Mutations in a nanobody designed against a Uma2 family endonuclease

The nanobody covers a largely hydrophobic surface, formed by one helical face and the neighbouring strands, on a Uma2 family endonuclease from Eubacteriales (the sequence may be a single domain). All structures are computed, and every gain, loss or tie in binding is a prediction rather than a measurement.

Target: MICLPFPSIEHQRVLLNIAAEFRNYFRGKPCEVFISPLDLWLINKEKTLNFKVQRGLMLICDKAGLRESAYYGVPILIIEIISPSNQSHDRIRKYNTYMEFGVKEYWIVNPKLKTIEVYV

Starting nanobody: QVQLVESGGGSVQAGGSLRLSCAASGSNIFVLAFGWYRQAPGKQRELVAAIFADHIINYADFVKGRFTISRDNAKNTVYLQMNSLKPEDTAVYYCKATIILLTAGLKVYHYWGQGTQVTVSS

Folding the sequences together gives this model.
């Protein structure tokens, strides 16, 4: 795992705003939101890949793969919150991998550009 | 200047169907979630259905498969298909949207429509 600097105040506020809405919506429901950092092991019939989700959140509805400090399975949604100094340099690779494993949606939130890109 | 505009309400006989629509308008918005709520006279406003993305849907227990919520993200519009309507479904139906303003801070706000009357006669 690469040791990254602490997120900016802007990053923390954006993460909290989004996570709070998910937390409120999913209270008492099967799906659960998890904020970064979280160790993710994507699994399909052919392979297993590890991701260290550092700057965002995941929505997990199939909780059977939850372990003490990692998730083994496929989140329904992965949200990455980026900054100018921590742009997603491999977003095409991540998108292709997430879709291959069955992640339904991948969101890239850019607070500086004020954009939300949605990949389905 | 976010506005929610409901349409599709009206009167129908028991067993009939109605389709409600609600469009979110405004510049630089991202709609995180939509919900439909209803309020009958003298009652508290209650959730009918809510949708986070196309695959993350919640229905109130009283819906029992009779209503279907869906959204069209290109139009920032949510729909409620209401089938097998009963007199107890009579209420004002309100659209709610949870919206991220694509401005500084990416702040999240909740907006309500003005409501559309649904009347189901026996």
């Amino acid at each position: 795992m690469i040791c990254l600097p602490f997120p900016s105040i802007e990053h923390q506020r954006v993460l909290l705003n989004i996570a709070a809405e998910f937390r409120n919506y999913f209270r008492g429901k099967p799906c659960e939101v998890f904020i970064s950092p979280l160790d993710l092991w994507l699994i399909n019939k052919e392979k297993t890949l590890n991701f260290k989700v550092q700057r965002g959140l995941m929505l997990i509805c199939d909780k059977a793969g939850l372990r003490e400090s990692a998730y083994y399975g496929v989140p329904i949604l992965i949200i990455e919150i980026i900054s100018p100094s921590n742009q997603s340099h491999d977003r095409i690779r991540k998108y292709n991998t997430y879709m291959e494993f069955g992640v339904k949606e991948y969101w890239i939130v850019n607070p500086k550009l004020k954009t939300i890109e949605v990949y389905v | 200047q976010v506005q929610l505009v409901e349409s599709g309400g009206g009167s129908v006989q028991a067993g009939g169907s109605l389709r409600l629509s609600c469009a979110a308008s405004g510049s630089n918005i991202f709609v995180l979630a939509f919900g439909w709520y209803r309020q009958a006279p003298g009652k508290q406003r209650e959730l009918v259905a809510a949708i986070f993305a196309d695959h993350i849907i919640n229905y109130a227990d009283f819906v029992k498969g009779r209503f279907t919520i869906s959204r069209d993200n290109a139009k920032n519009t949510v729909y409620l298909q209401m089938n097998s309507l009963k007199p107890e479904d009579t209420a004002v139906y309100y659209c709610k949207a949870t919206i991220i303003l694509l401005t500084a801070g990416l702040k999240v706000y909740h907006y309500w429509g003005q409501g559309t009357q649904v009347t189901v006669s026996s």

Numbering runs sequentially along each chain and follows no antibody scheme. The target's helical face includes Ile18, Glu21, Phe22 and Tyr25, and its strands contribute Ile76, Trp107, Ile116 and Val118. Each round mutates the current lead, initially the starting nanobody, and is compared with it.

Round 1. I56Q/L102R changes Ile56 in CDR2, which rests on target Phe26, Leu59 and Ile76, and Leu102 in CDR3, which lies against target Ile116. The pair is predicted to destabilize the complex severely. No reliable binding mode emerges. Both mutations put polar groups against nonpolar surface, a plausible cost, but their effects cannot be separated.

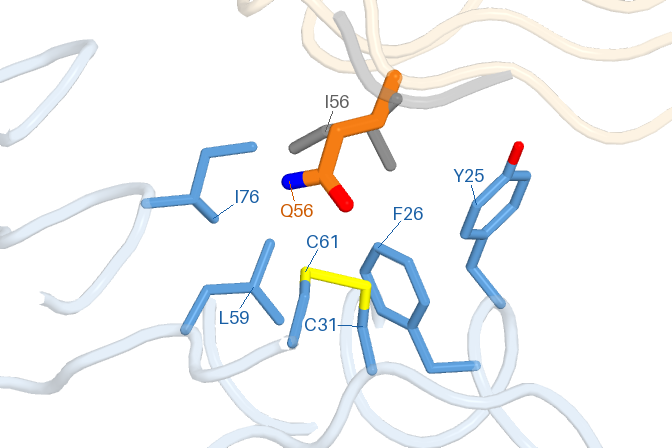
I56Q overlaid on the earlier design's pose near target Phe26, Leu59 and Ile76, with the old side chain gray, the new one orange and target residues blue. The close-ups each come from a single predicted structure, whose polar contacts are dashed; the text counts only contacts that most of the models share.

Round 2. T103G removes a CDR3 side chain that only grazes target Lys114. Computed binding goes down. Gly103 keeps the same marginal contact, so the cause may lie within the loop, which glycine could make more flexible.

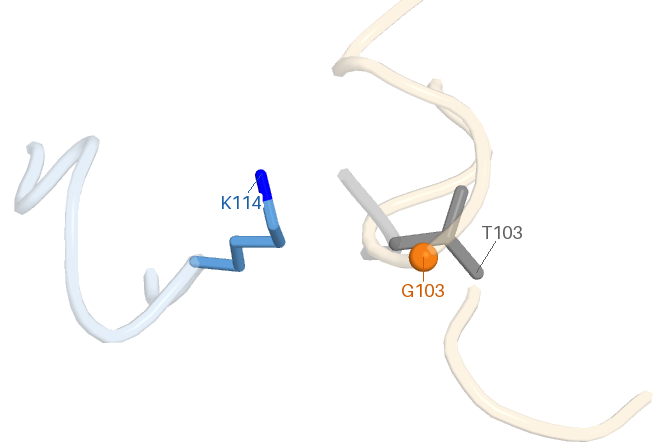
T103G beside target Lys114.

Round 3. A33L enlarges a CDR1 residue that has no persistent contact with the target. The variant comes out ahead in the prediction and becomes the current lead. Leu33 reaches target Tyr25, while binder Phe52 gains contact with target Phe26 and binder Asn58 forms a hydrogen bond to Tyr25. The longer hydrophobic side chain probably fills space beside the tyrosine ring and helps seat CDR2.

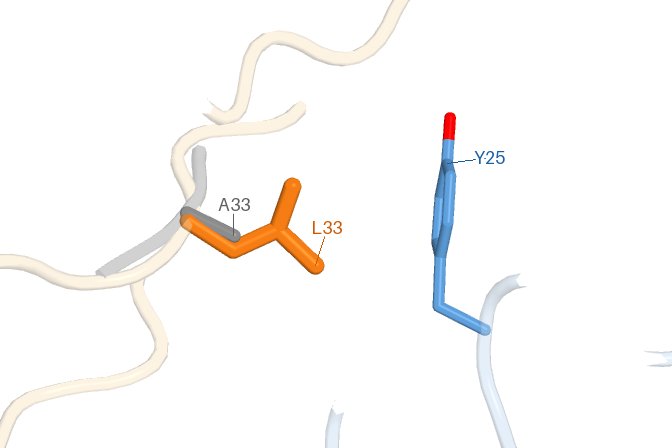
A33L beside target Tyr25.

Round 4. N58E/L102Q replaces Asn58 in CDR2, which hydrogen-bonds to target Tyr25 and touches Lys29, and Leu102, which now contacts target Lys114 as well as Ile116. The variant is predicted to bind far worse. Its placement is uncertain. Glutamate may be too long to preserve the hydrogen bond, or glutamine too polar for Ile116.

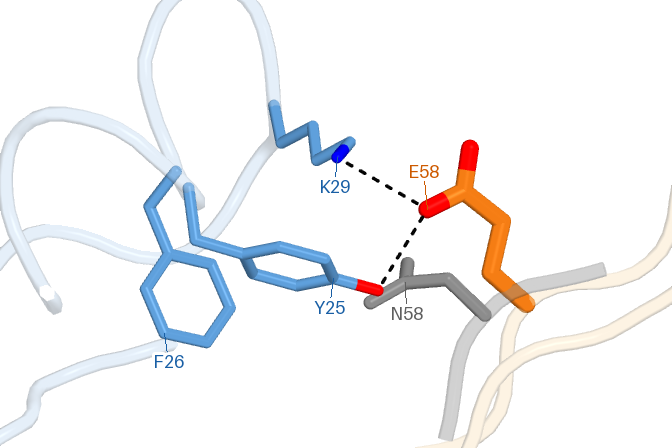
N58E with target Tyr25, Phe26 and Lys29.

Round 5. F30H/H55Y alters Phe30 in CDR1, which covers target Trp107, Ile116 and Val118, and His55 in CDR2, which meets target Ile76 and Lys104. Computed binding is essentially unchanged, and the current lead stays. His30 loses Val118, whereas Tyr55 adds packing and a hydrogen bond with target Glu105. Other contacts shift, with binder Phe52 trading target Tyr25 for Leu59 and Leu77. Gains and losses may cancel.

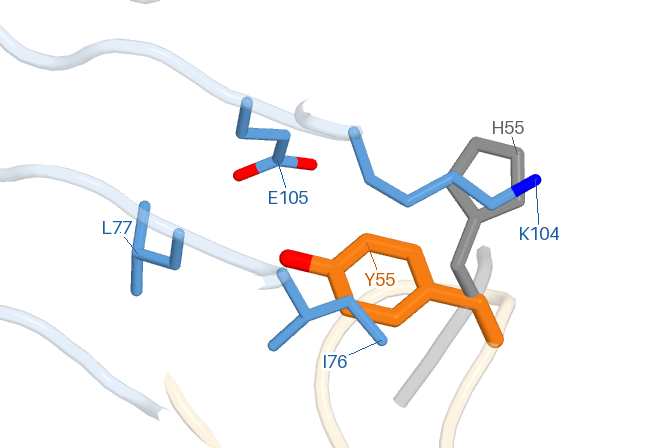
H55Y with target Ile76, Leu77, Lys104 and Glu105.

Round 6. K107T/V108Y changes adjacent CDR3 residues: Lys107 brushes target Asn17, and Val108 sits against Asn17 and Glu21. The variant falls far behind in the prediction. No dependable pose is found. Tyrosine may be too bulky this close to the helix, although the loss of the lysine could also matter.

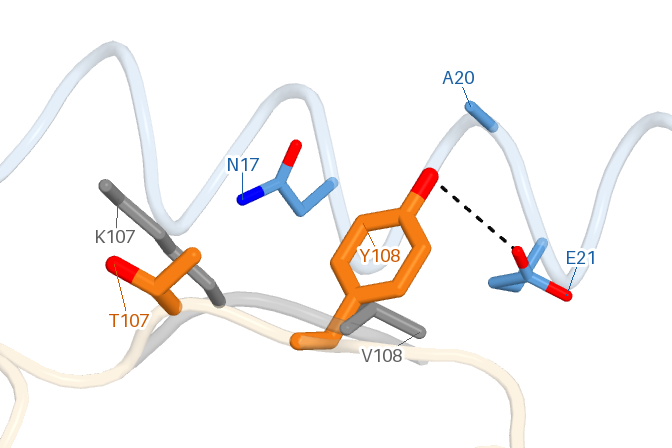
K107T/V108Y near target Asn17, Ala20 and Glu21.

Round 7. F30I/L32N replaces binder Phe30, on the target's strands, and Leu32 in CDR1, which lies among target Glu21, Phe22 and Trp107. Computed binding drops sharply. The nanobody has no well-defined position. Losing an aromatic ring and placing an amide between aromatic target residues could each weaken the hydrophobic centre of the interface.

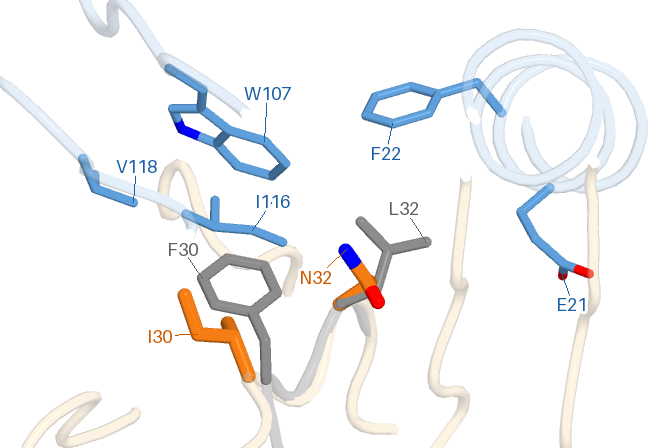
F30I/L32N overlaid on the earlier design's pose near target Glu21, Phe22, Trp107, Ile116 and Val118.

Round 8. L32V shortens the same binder leucine, with its contacts to target Glu21, Phe22 and Trp107. This mutation alone is predicted to destabilize the complex greatly. The modelled pose is again unreliable. Valine is still nonpolar, so the position probably needs reach as well as hydrophobicity.

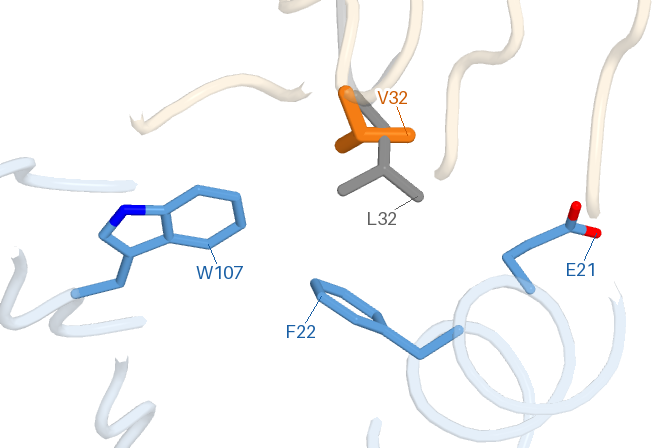
L32V overlaid on the earlier design's pose near target Glu21, Phe22 and Trp107.

Round 9. F52M/V108Y changes Phe52 in CDR2, which nestles against target Phe22, Tyr25 and Phe26, together with binder Val108, on target Asn17 and Glu21. Predicted binding is much worse. No convincing arrangement results. Methionine gives up ring-to-ring packing, but V108Y also featured in round 6 and could account for the loss by itself.

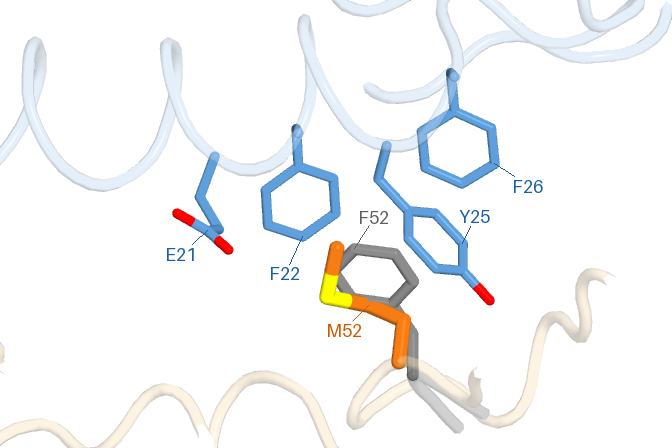
F52M with target Glu21, Phe22, Tyr25 and Phe26.

Round 10. T103I substitutes isoleucine for the binder threonine that skims target Lys114. The variant comes out well behind in the prediction. Ile103 remains peripheral, while binder Asn58 loses its packing on target Tyr25 and binder Ile100 loses target Ile116. With round 2, this suggests that threonine's small polar side chain supports the loop's shape, though the contacts do not show how.

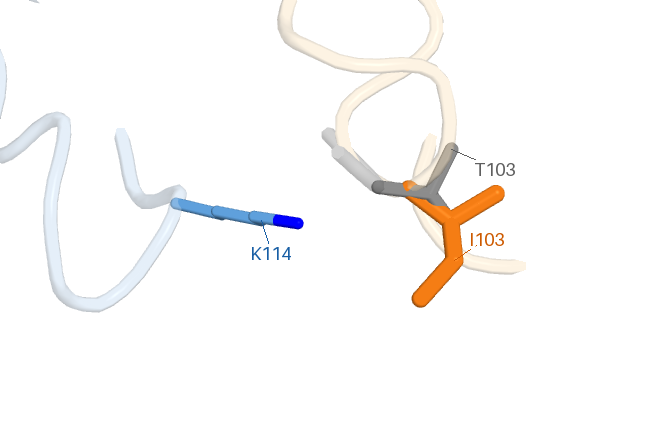
T103I beside target Lys114.

Round 11. A104Y/G105R enlarges two CDR3 residues with only glancing contacts, Ala104 with target Lys114 and Gly105 with target Val14 and Asn17. Computed binding goes down steeply. The pose cannot be assigned with confidence. The turn may lack room for large side chains, or may need a backbone geometry that favors glycine.

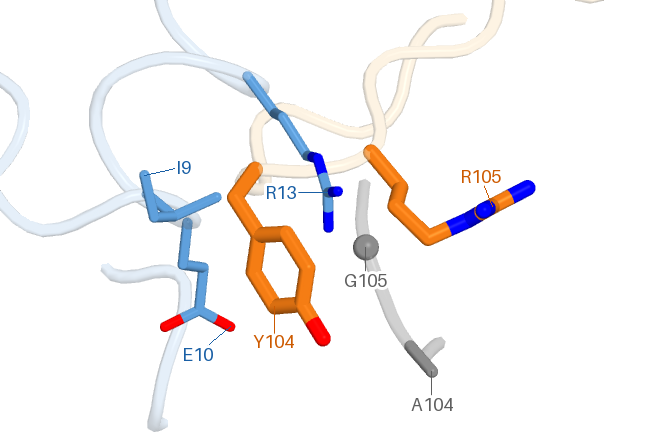
A104Y/G105R overlaid on the earlier design's pose near target Ile9, Glu10 and Arg13.

Round 12. I100V/L102D shortens Ile100 in CDR3, which bridges target Ile18 and Ile116, and puts an acid in place of Leu102, on target Lys114 and Ile116. The prediction is for far worse binding. No trustworthy pose remains. Although aspartate could in principle pair with Lys114, both mutations strip nonpolar cover from Ile116, which may matter more.

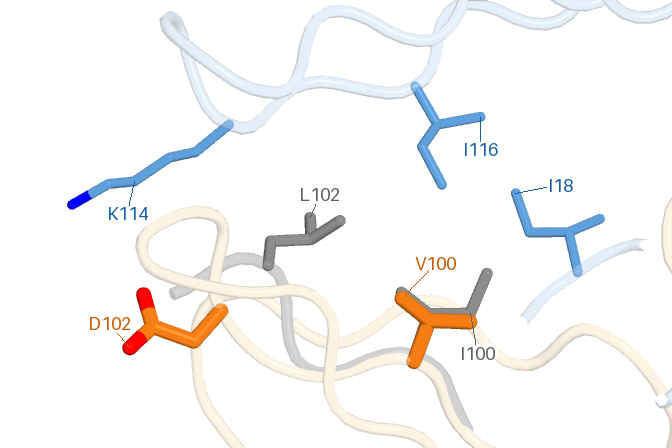
I100V/L102D overlaid on the earlier design's pose near target Ile18, Lys114 and Ile116.

Round 13. L102I/G105R swaps binder Leu102, on target Lys114 and Ile116, for its isomer, and replaces the glycine that borders target Val14 and Asn17. The pair is predicted to destabilize the complex strongly. Its docking is unresolved. G105R, shared with round 11, is a suspect, but isoleucine's different branching may also disturb the fit.

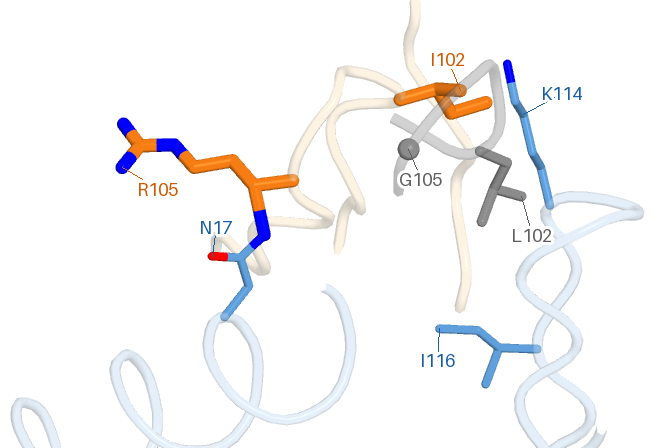
L102I/G105R near target Asn17, Lys114 and Ile116.

Round 14. L102Y alone replaces the binder leucine that contacts target Lys114 and Ile116. The variant is predicted to bind much worse. Tyr102 nevertheless keeps those partners and adds target Thr115, and binder Asp54 gains a backbone hydrogen bond to target Glu105. These contacts do not explain the loss. Leucine's particular shape may matter, consistent with every replacement tried here.

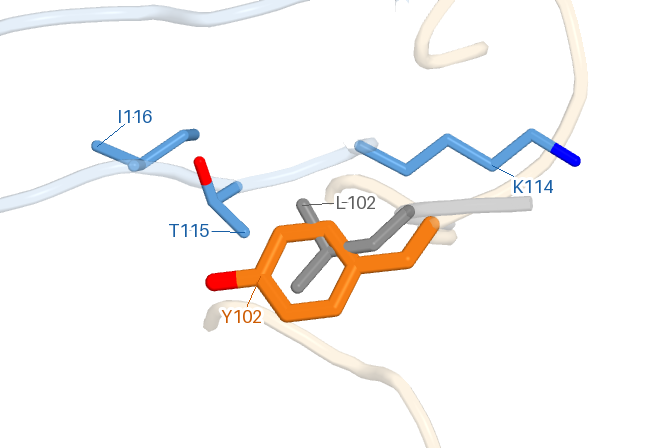
L102Y with target Lys114, Thr115 and Ile116.

Round 15. L32M/N58D changes binder Leu32, among target Glu21, Phe22 and Trp107, and binder Asn58, which hydrogen-bonds to target Tyr25 and touches Lys29. Computed binding goes up, and this variant becomes the current lead. Met32 keeps leucine's partners and Asp58 keeps the hydrogen bond. Binder Asp54 and His55 gain backbone hydrogen bonds to target Glu105, and His55 reaches target Val120. Methionine plausibly supplies the nonpolar reach that valine and asparagine lack, while aspartate adds negative charge near Lys29 without glutamate's extra length. Neither mutation can be credited individually.

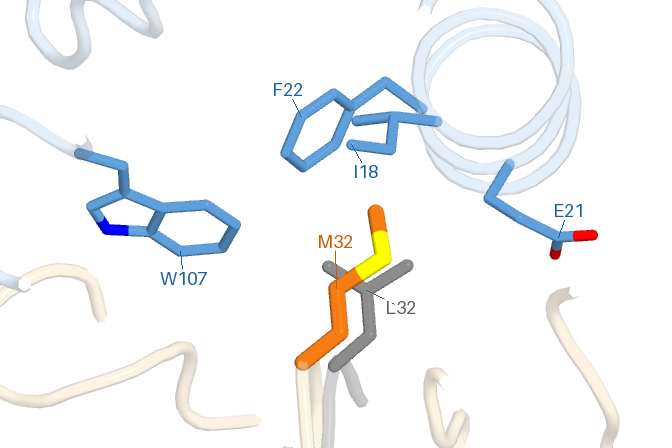
L32M with target Ile18, Glu21, Phe22 and Trp107.

Round 16. A53G/D54Y alters neighbours in CDR2: Ala53 touches target Trp107, and Asp54 lies against target Glu105 with a backbone hydrogen bond to it. The pair is predicted to stabilize the complex and is carried forward. Gly53 makes little contact, while Tyr54 retains the hydrogen bond and extends over target Val118 and Val120. Binder Met32 gains target Ile18, and framework Leu47 and Asp58 pack against target Tyr25. Binder Leu33 loses Tyr25, and binder Leu106 loses a backbone hydrogen bond to target Asn17. Covering the valines and removing an acid next to Glu105 probably help, and glycine may let the loop adjust, but the contributions are not isolated.

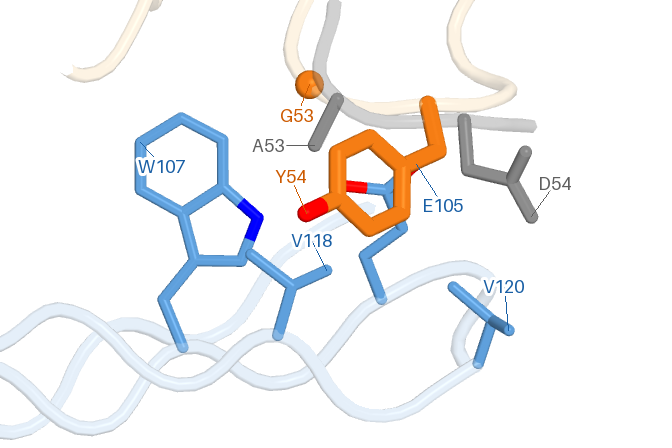
A53G/D54Y with target Glu105, Trp107, Val118 and Val120.

The best design overall is that of round 16, which carries L32M/A33L/A53G/D54Y/N58D. It is predicted to bind far better than the starting nanobody, in a confidently modelled pose that also includes a salt bridge from binder Asp58 to target Lys29.

Final nanobody: QVQLVESGGGSVQAGGSLRLSCAASGSNIFVMLFGWYRQAPGKQRELVAAIFGYHIIDYADFVKGRFTISRDNAKNTVYLQMNSLKPEDTAVYYCKATIILLTAGLKVYHYWGQGTQVTVSS

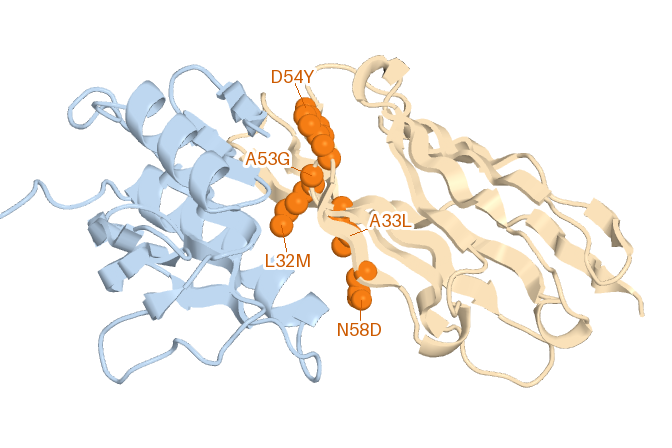
The final complex, with the target pale blue, the binder pale orange and side chains that differ from the start shown as orange spheres.

For this target, the predictions favor broad hydrophobic coverage with a few well-placed polar contacts. Binder position 32 suits a nonpolar side chain long enough to reach target Phe22 and Trp107, such as leucine or methionine. Leucine is favored over alanine at 33, although its own contact does not persist. The best model keeps aromatic rings at binder positions 30 and 52, against target Trp107 and the Phe22, Tyr25 and Phe26 cluster respectively, and adds one at 54 over Val118 and Val120. Aliphatic residues at 56, 100, 102 and 108 complete the packing. Polar anchoring comes from a short hydrogen-bonding side chain at 58 facing target Tyr25, the CDR2 backbone at target Glu105, and binder His110 at target Glu21.

The predictions disfavor valine at binder position 32, tyrosine at 102, and glycine or isoleucine in place of Thr103, even though that threonine scarcely meets the target. On evidence from paired mutations only, they also argue against polar replacements at 32, 56 and 102, and against bulky side chains at 104, 105 and 108.